Researcher: The target is a DUF669 domain-containing protein from Bacillales: MAIKLNLNQEVKEAPQQIKAGEYEVTATNFDTKVVGDKNVISFEYEIRDDVEQEFQGRKIFQDDFFCTEKALWKIENASIAAGFTEEESEFEKYTEWAKAFLNKKLRLVVKYEEANNGKEYLRVKYYNKSRVAPPAPVDIDESELPF

The starting minibinder is: GNYYDNYYVFLGILPSAVSEVLLDYLEEKGISPKDVEFTEELVDEITRRVVKKFGYKGSIELLRKEVKEDLRIVIEFYQ

The predicted pose of the binder on its target:
């Protein structure tokens, strides 16, 4: 019995590693965890596919926020960059802040940090306001209204 | 244990950890955050305190590099 090879197929390419740099992102998900005695909110972001940039659709993981007053600066920086309004400036719980930060758009600066095991991990370093204008509101043609 | 998981988690929380250690240090010394000066000596002290508070077991040189960056960011926030 002969062996027949199917040679009419493409070799699957490995995905390219996300480069350090700046990206327009959406804050797409969070989880809660405990690290030591600290409650932590852990965010993930998606590199927006509606902005011309590399790595569209890729995820940036594990942006961690301590839920304490002495680490509030990080929440404040992220919120300012995300365009929080005065109506979004007070929360009864840190998880209510996290829900408000969900789906916000901002610009991240990310950098690799070397771990003890010689591996490098991508981490968020700075939060900046998005440089992409919001979409224009959809105009309603007045001739289409019933009055 | 699984040092990779601990180290990956630790790097994620490091900016928050630096802020807490800094504010505790400044309170102990009676220094207002608005008056703190970024110096290599401060980086060394904060690194030492982060190591002690969180039981860090890895390379101090690698940690200090990241503490220095995060410390600068935190100090700038309070200026």

What is the site like?

Modeller: Binder helices 1 and 3 meet a target surface with aromatic patches at F66, W73 and Y121, among charged residues such as K70, E113, R123 and K125. All structures, and all gains or losses in binding, are computed rather than measured. Each variant changes the best binder so far, the parent sequence.

Researcher: Take S19D with F77Q. S19 in helix 1 hydrogen-bonds to target W73 and the K70 backbone; F77 in helix 3 rests on target W73, E76 and N77. What happens to complex formation?

Modeller: It is predicted to be strongly disfavoured, with no reliable binding mode. Losing the hydroxyl or the aromatic ring could each disturb the fit around target W73.

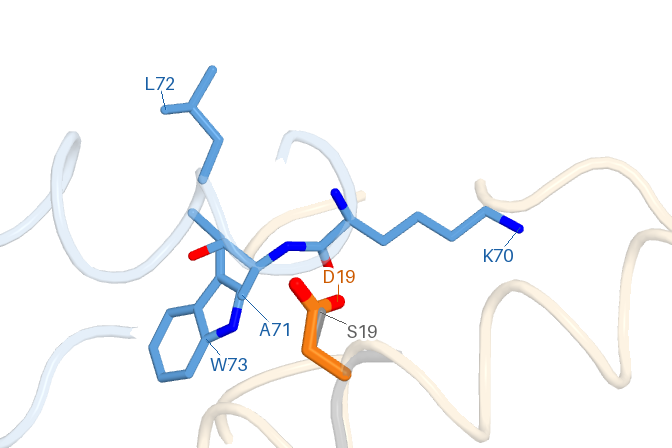
S19D overlaid on the parent pose near target K70 and W73, with the old side chain gray, the new one orange and target residues blue. Only one of the repeated predictions is pictured each time, with dashes for its possible hydrogen bonds; the discussion ignores those that don't recur across predictions.

Researcher: Could S19D with L11Q boost binding? L11, in helix 1, only grazes target E113 to A115, Y121 and R123.

Modeller: No, predicted binding falls sharply and the placement is uncertain. S19D recurs, making it a suspect, though it is not isolated.

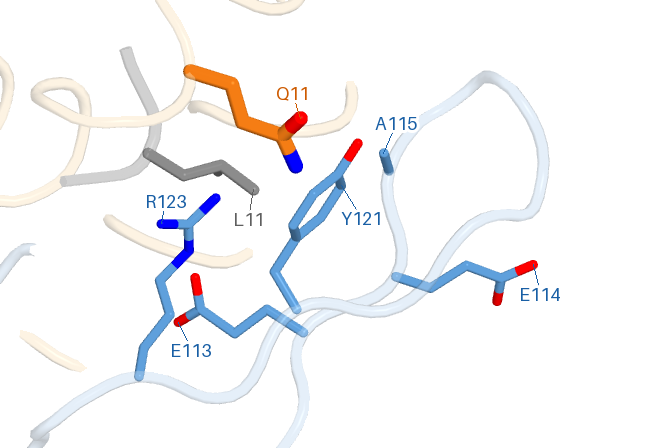
L11Q beside target E113, Y121 and R123.

Researcher: Does L11F with E69D enhance affinity? E69, in helix 3, forms salt bridges with target K111 and K125.

Modeller: No, predicted affinity is comparable, so the parent stays. F11 remains marginal, and the shorter D69 bridges only to target K111. The second bridge may be dispensable.

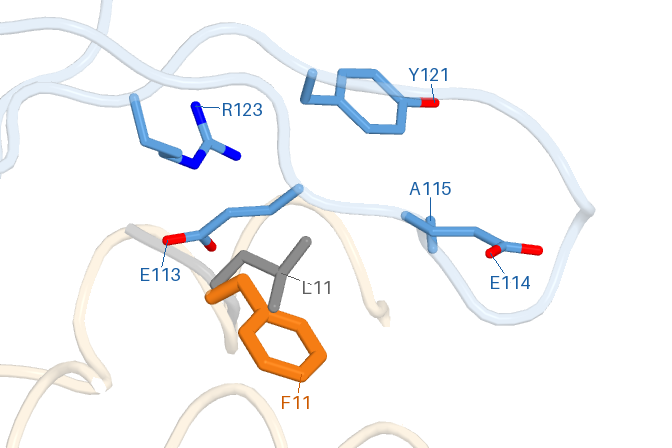
L11F beside target E113, Y121 and R123.

Researcher: Will P15L with G58S bind worse? P15 in helix 1 lies against target W73 and K74; loop residue G58 skims target N116.

Modeller: Yes, it is predicted to. L15 keeps both partners and S58 hydrogen-bonds to target N116, while binder E69 loses target K125. These contacts give no clear explanation; proline and glycine may matter for backbone shape.

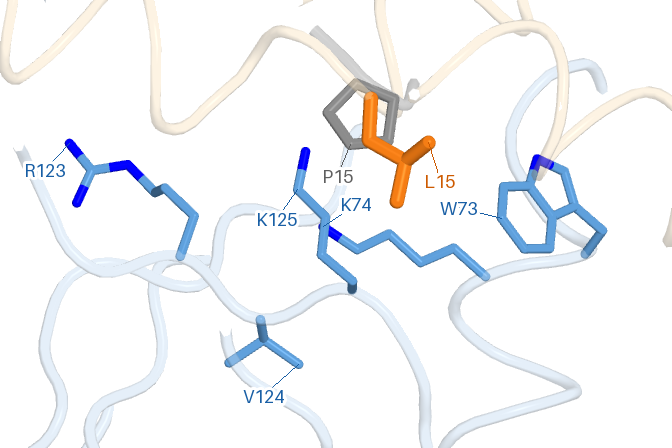
P15L beside target W73 and K74.

Researcher: D70S replaces a helix 3 residue that bridges to target K125. Better, worse or a tie?

Modeller: Worse, by prediction. S70 finds no lasting partner, presumably being too short and uncharged. Binder E66 takes up the lysine, but apparently cannot compensate.

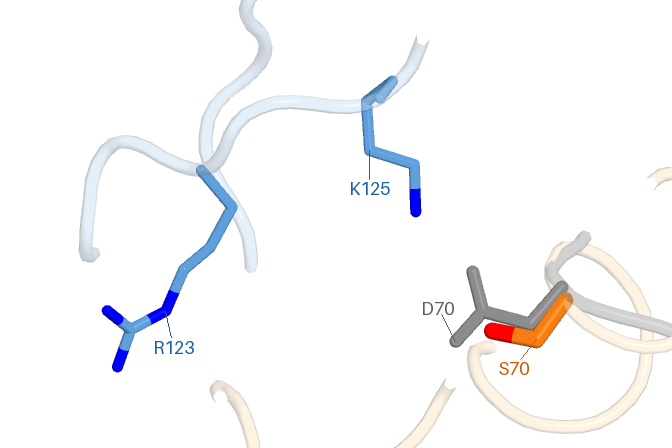
D70S near target R123 and K125.

Researcher: What do L11N and L23E do to the complex? L11 is near target Y121, and L23, further along helix 1, leans on target K70.

Modeller: Complex formation is predicted to be heavily disfavoured, with no trustworthy arrangement. Both substitutions remove hydrophobic surface, and E23 may crowd the binder's acidic E20, D24 and E27.

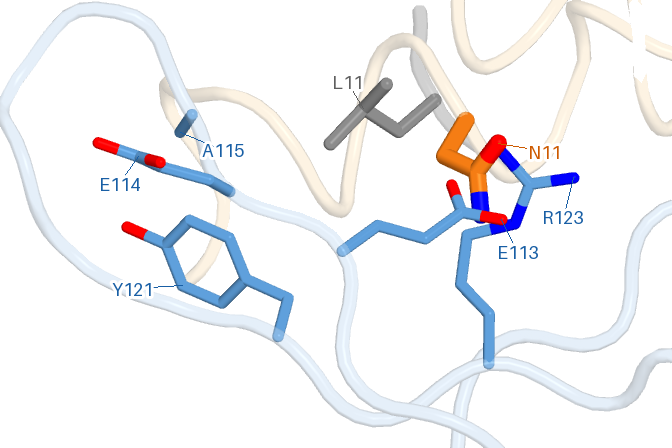
L11N overlaid on the parent pose near target E113, Y121 and R123.

Researcher: Could G12N strengthen binding? This helix 1 glycine hardly reaches target Q62, D64 and R123.

Modeller: Yes, predicted binding improves, and this becomes the parent sequence. N12 sits against target D64 and R123, hydrogen-bonding to the arginine through both side chain and backbone. The amide probably fills a polar gap.

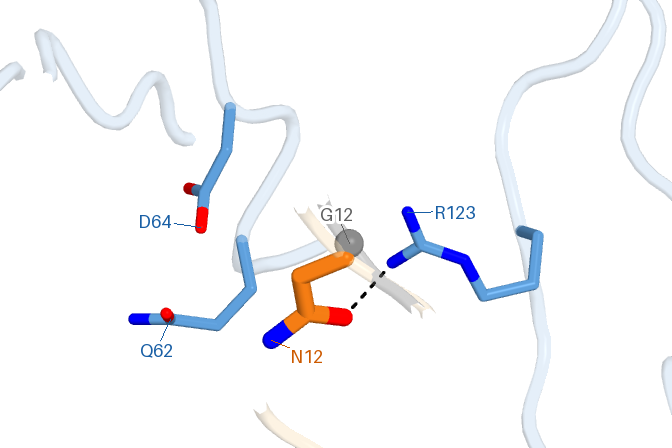
G12N among target Q62, D64 and R123.

Researcher: Does S16L with S19D raise affinity? S16, in helix 1, touches target F66 and hydrogen-bonds to its backbone; S19 bonds to target K70 and W73.

Modeller: No, predicted affinity is greatly diminished, and no convincing complex emerges. Neither replacement can donate a side-chain hydrogen bond, which may be the problem.

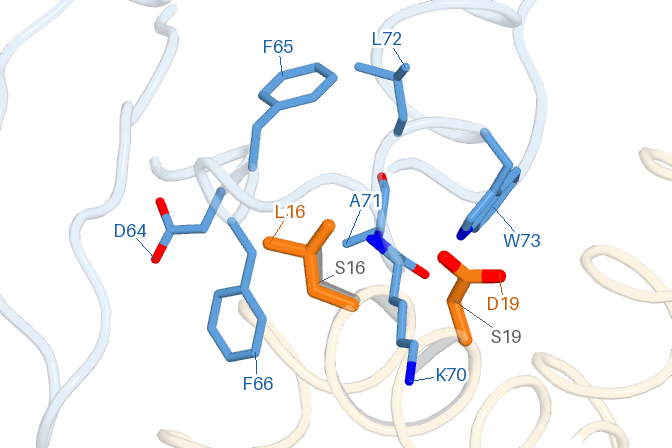
S16L and S19D overlaid on the parent pose near target F66, K70 and W73.

Researcher: Will S16I alone, at that contact with target F66, bind worse?

Modeller: Yes, far worse in the prediction, again without a dependable placement. A branched hydrocarbon probably fits poorly here and leaves the target backbone without its polar partner.

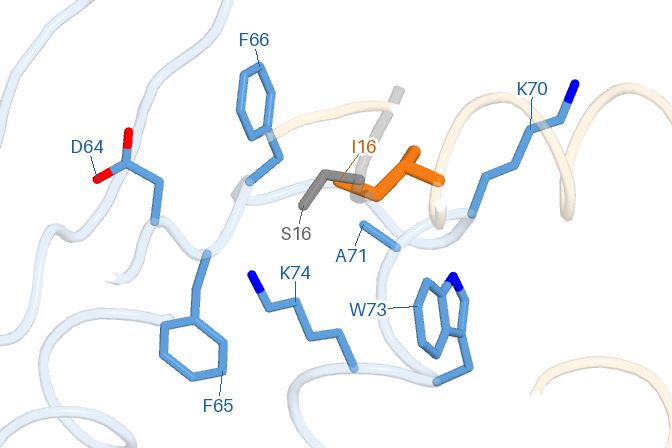
S16I beside target D64, F65 and F66.

Researcher: How would you label S16N with E66Q: better, worse or tie? S16 bonds to target F66, while binder E66, in helix 3, lies against the like-charged target E113.

Modeller: Predicted better, and both carry forward. N16 hydrogen-bonds to the backbone of target D64 and F66, and Q66 to that of target E114. Binder L11 also settles onto target E113, Y121 and R123. Added backbone bonding and relieved repulsion could both contribute.

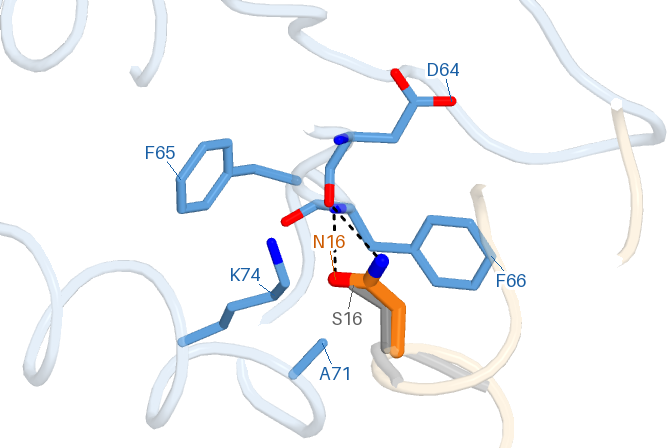
S16N beside target D64, F65, F66 and A71.

Researcher: With L11 now seated on those three residues, how does L11Y affect complex formation?

Modeller: It is predicted to be disfavoured. Y11 shifts to target A115 and N116, and binder Q66 loses its backbone partner. Phenylalanine was tolerated in an earlier pair, so the hydroxyl or the now closer fit may be responsible.

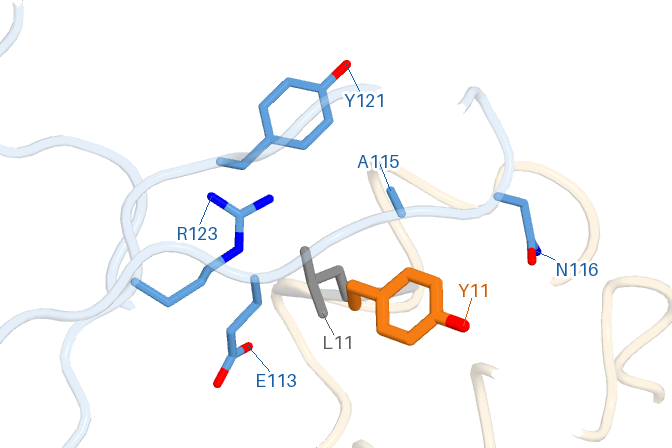
L11Y among target E113, A115, N116, Y121 and R123.

Researcher: Could Y4F with E20A boost binding? Loop residue Y4 touches target V35 and G36, bonding to the V35 backbone. E20, in helix 1, bridges to target K38, hydrogen-bonds to T68 and contacts F66 and K70.

Modeller: No, predicted binding drops steeply, leaving the pose unresolved. Both substitutions remove polar groups, with E20 plausibly the greater loss.

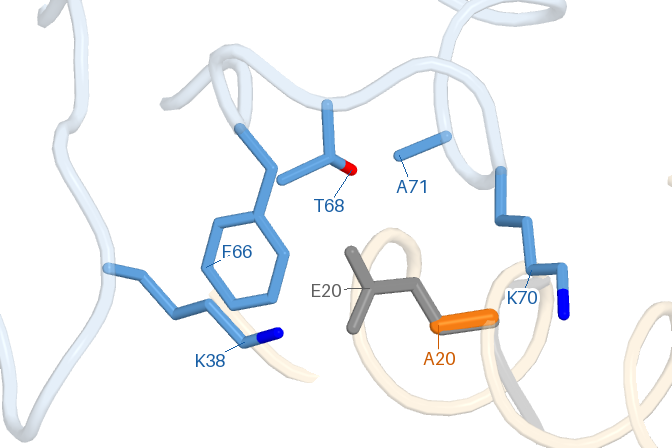
E20A overlaid on the parent pose near target K38, F66, T68 and K70.

Researcher: Is affinity enhanced if E20A comes with L62F instead? L62, in helix 3, covers target E114 to N116.

Modeller: No, it is predicted to be much diminished, with no credible docking. The shared substitution points towards E20's network, although a bulkier F62 could also interfere.

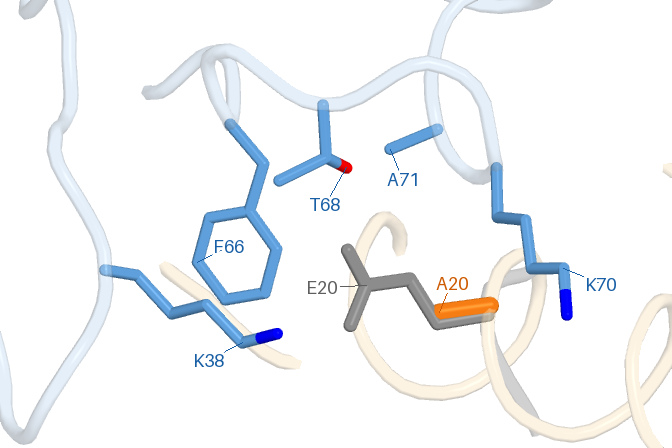
E20A overlaid on the parent pose beside target K38 and T68.

Researcher: Will L23F with V51I bind worse? L23 leans on target K70; V51, in helix 2, has no persistent target contact.

Modeller: No, it is predicted to bind better and becomes the parent sequence. F23 stays on target K70, I51 remains outside the interface, and binder F77 gains target I80. The ring may cover the lysine better, or isoleucine may steady the binder's fold.

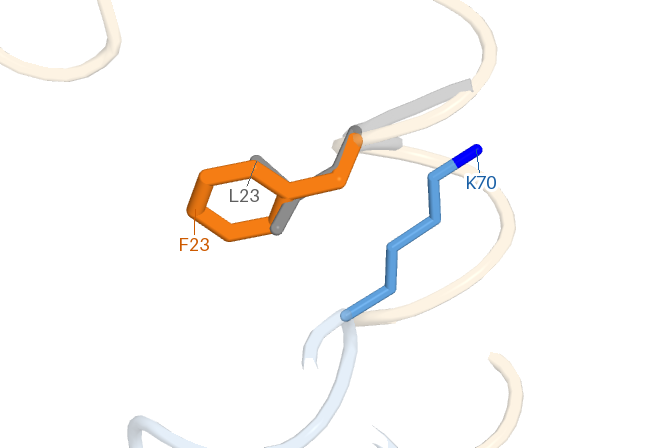
L23F beside target K70.

Researcher: A17D alters a helix 1 alanine that now just brushes target F66. Better, worse or level?

Modeller: Much worse, as modelled. D17 presses against target F66, probably burying a carboxylate beside a nonpolar ring without a compensating charge.

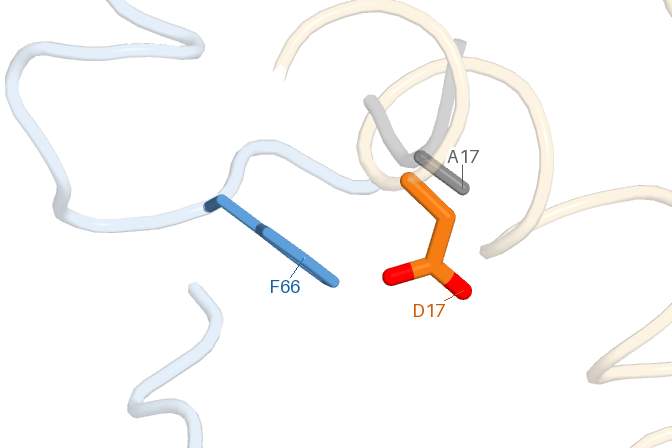
A17D beside target F66.

Researcher: What is the forecast for N16D with I73A? N16 bonds to the backbone of target D64 and F66; binder I73, in helix 3, contacts target W73 and Y126.

Modeller: Complex formation is predicted to be strongly disfavoured. D16 gains a salt bridge to target K74 but loses the D64 backbone bond, while A73 no longer reaches target Y126. Either loss might outweigh the new charge pair.

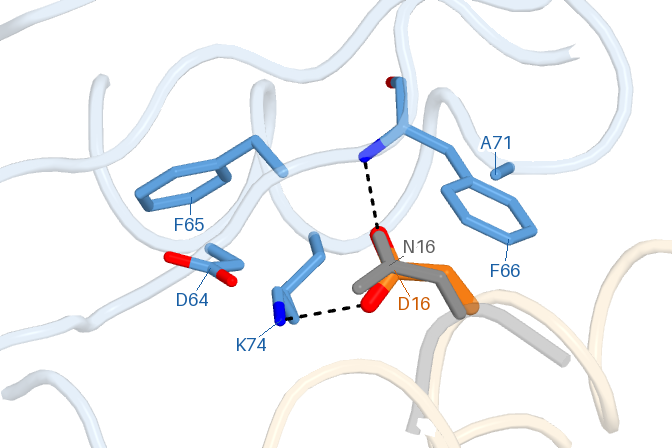
N16D among target D64, F66 and K74.

Researcher: Could Y7F with N12Q improve binding? In helix 1, Y7 rests on target N116 and N117, and N12 hydrogen-bonds to target R123.

Modeller: No, predicted binding is reduced. F7 moves to target A115 and N116. Q12 reaches target Q62 and bonds to R123 through its own backbone. Losing asparagine's side-chain bond or tyrosine's hydroxyl may matter, but the contacts do not settle it.

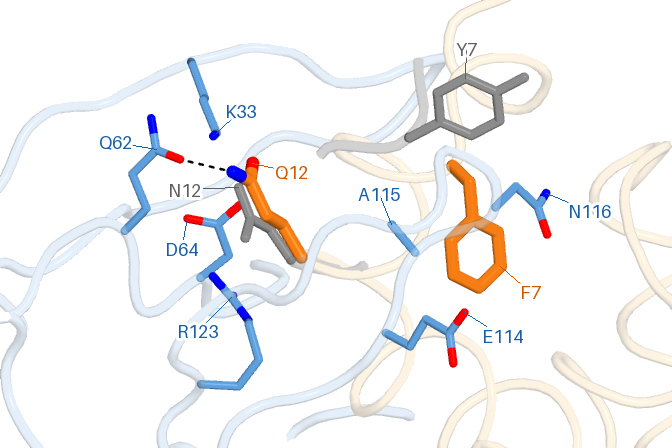
N12Q and Y7F near target Q62, A115, N116 and R123.

Researcher: Which design is best overall?

Modeller: The one carrying G12N, S16N, L23F, V51I and E66Q, which has a confidently modelled interface and is predicted to bind far better than the start: GNYYDNYYVFLNILPNAVSEVLFDYLEEKGISPKDVEFTEELVDEITRRVIKKFGYKGSIELLRKQVKEDLRIVIEFYQ

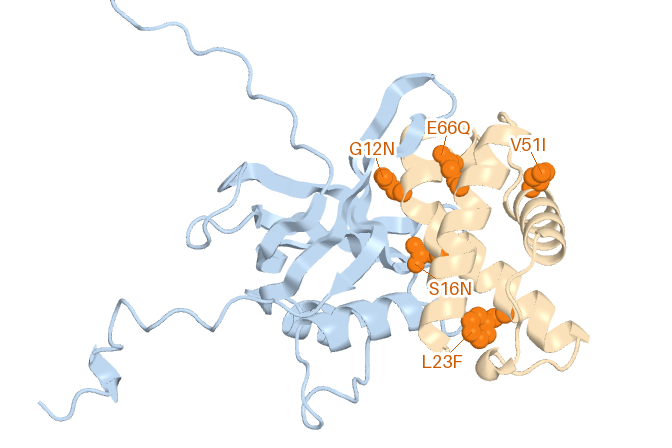
The final complex, with the target pale blue, the binder pale orange and side chains that differ from the start as orange spheres.

Researcher: So what does this target want from a binder?

Modeller: The predictions favour compact polar side chains along helix 1: asparagine at 12 for target R123, asparagine at 16 for the backbone of target D64 and F66, and serine at 19 for target K70 and W73. They also favour glutamate at 20 for target K38 and T68, aspartate at 70 for target K125, and neutral glutamine at 66 near target E113.

Around these, the favoured design has leucine at 11 on target Y121, phenylalanine at 23 on target K70, and isoleucine at 73 and phenylalanine at 77 on target W73. Evidence for positions 19, 20, 23, 66, 73 and 77, and for asparagine at 16, comes only from paired substitutions.

The predictions argue most directly against isoleucine at 16, aspartate at 17, tyrosine at 11 and serine at 70. Aspartate at 19 and alanine at 20 also look worth avoiding, since every variant carrying either loses its modelled pose.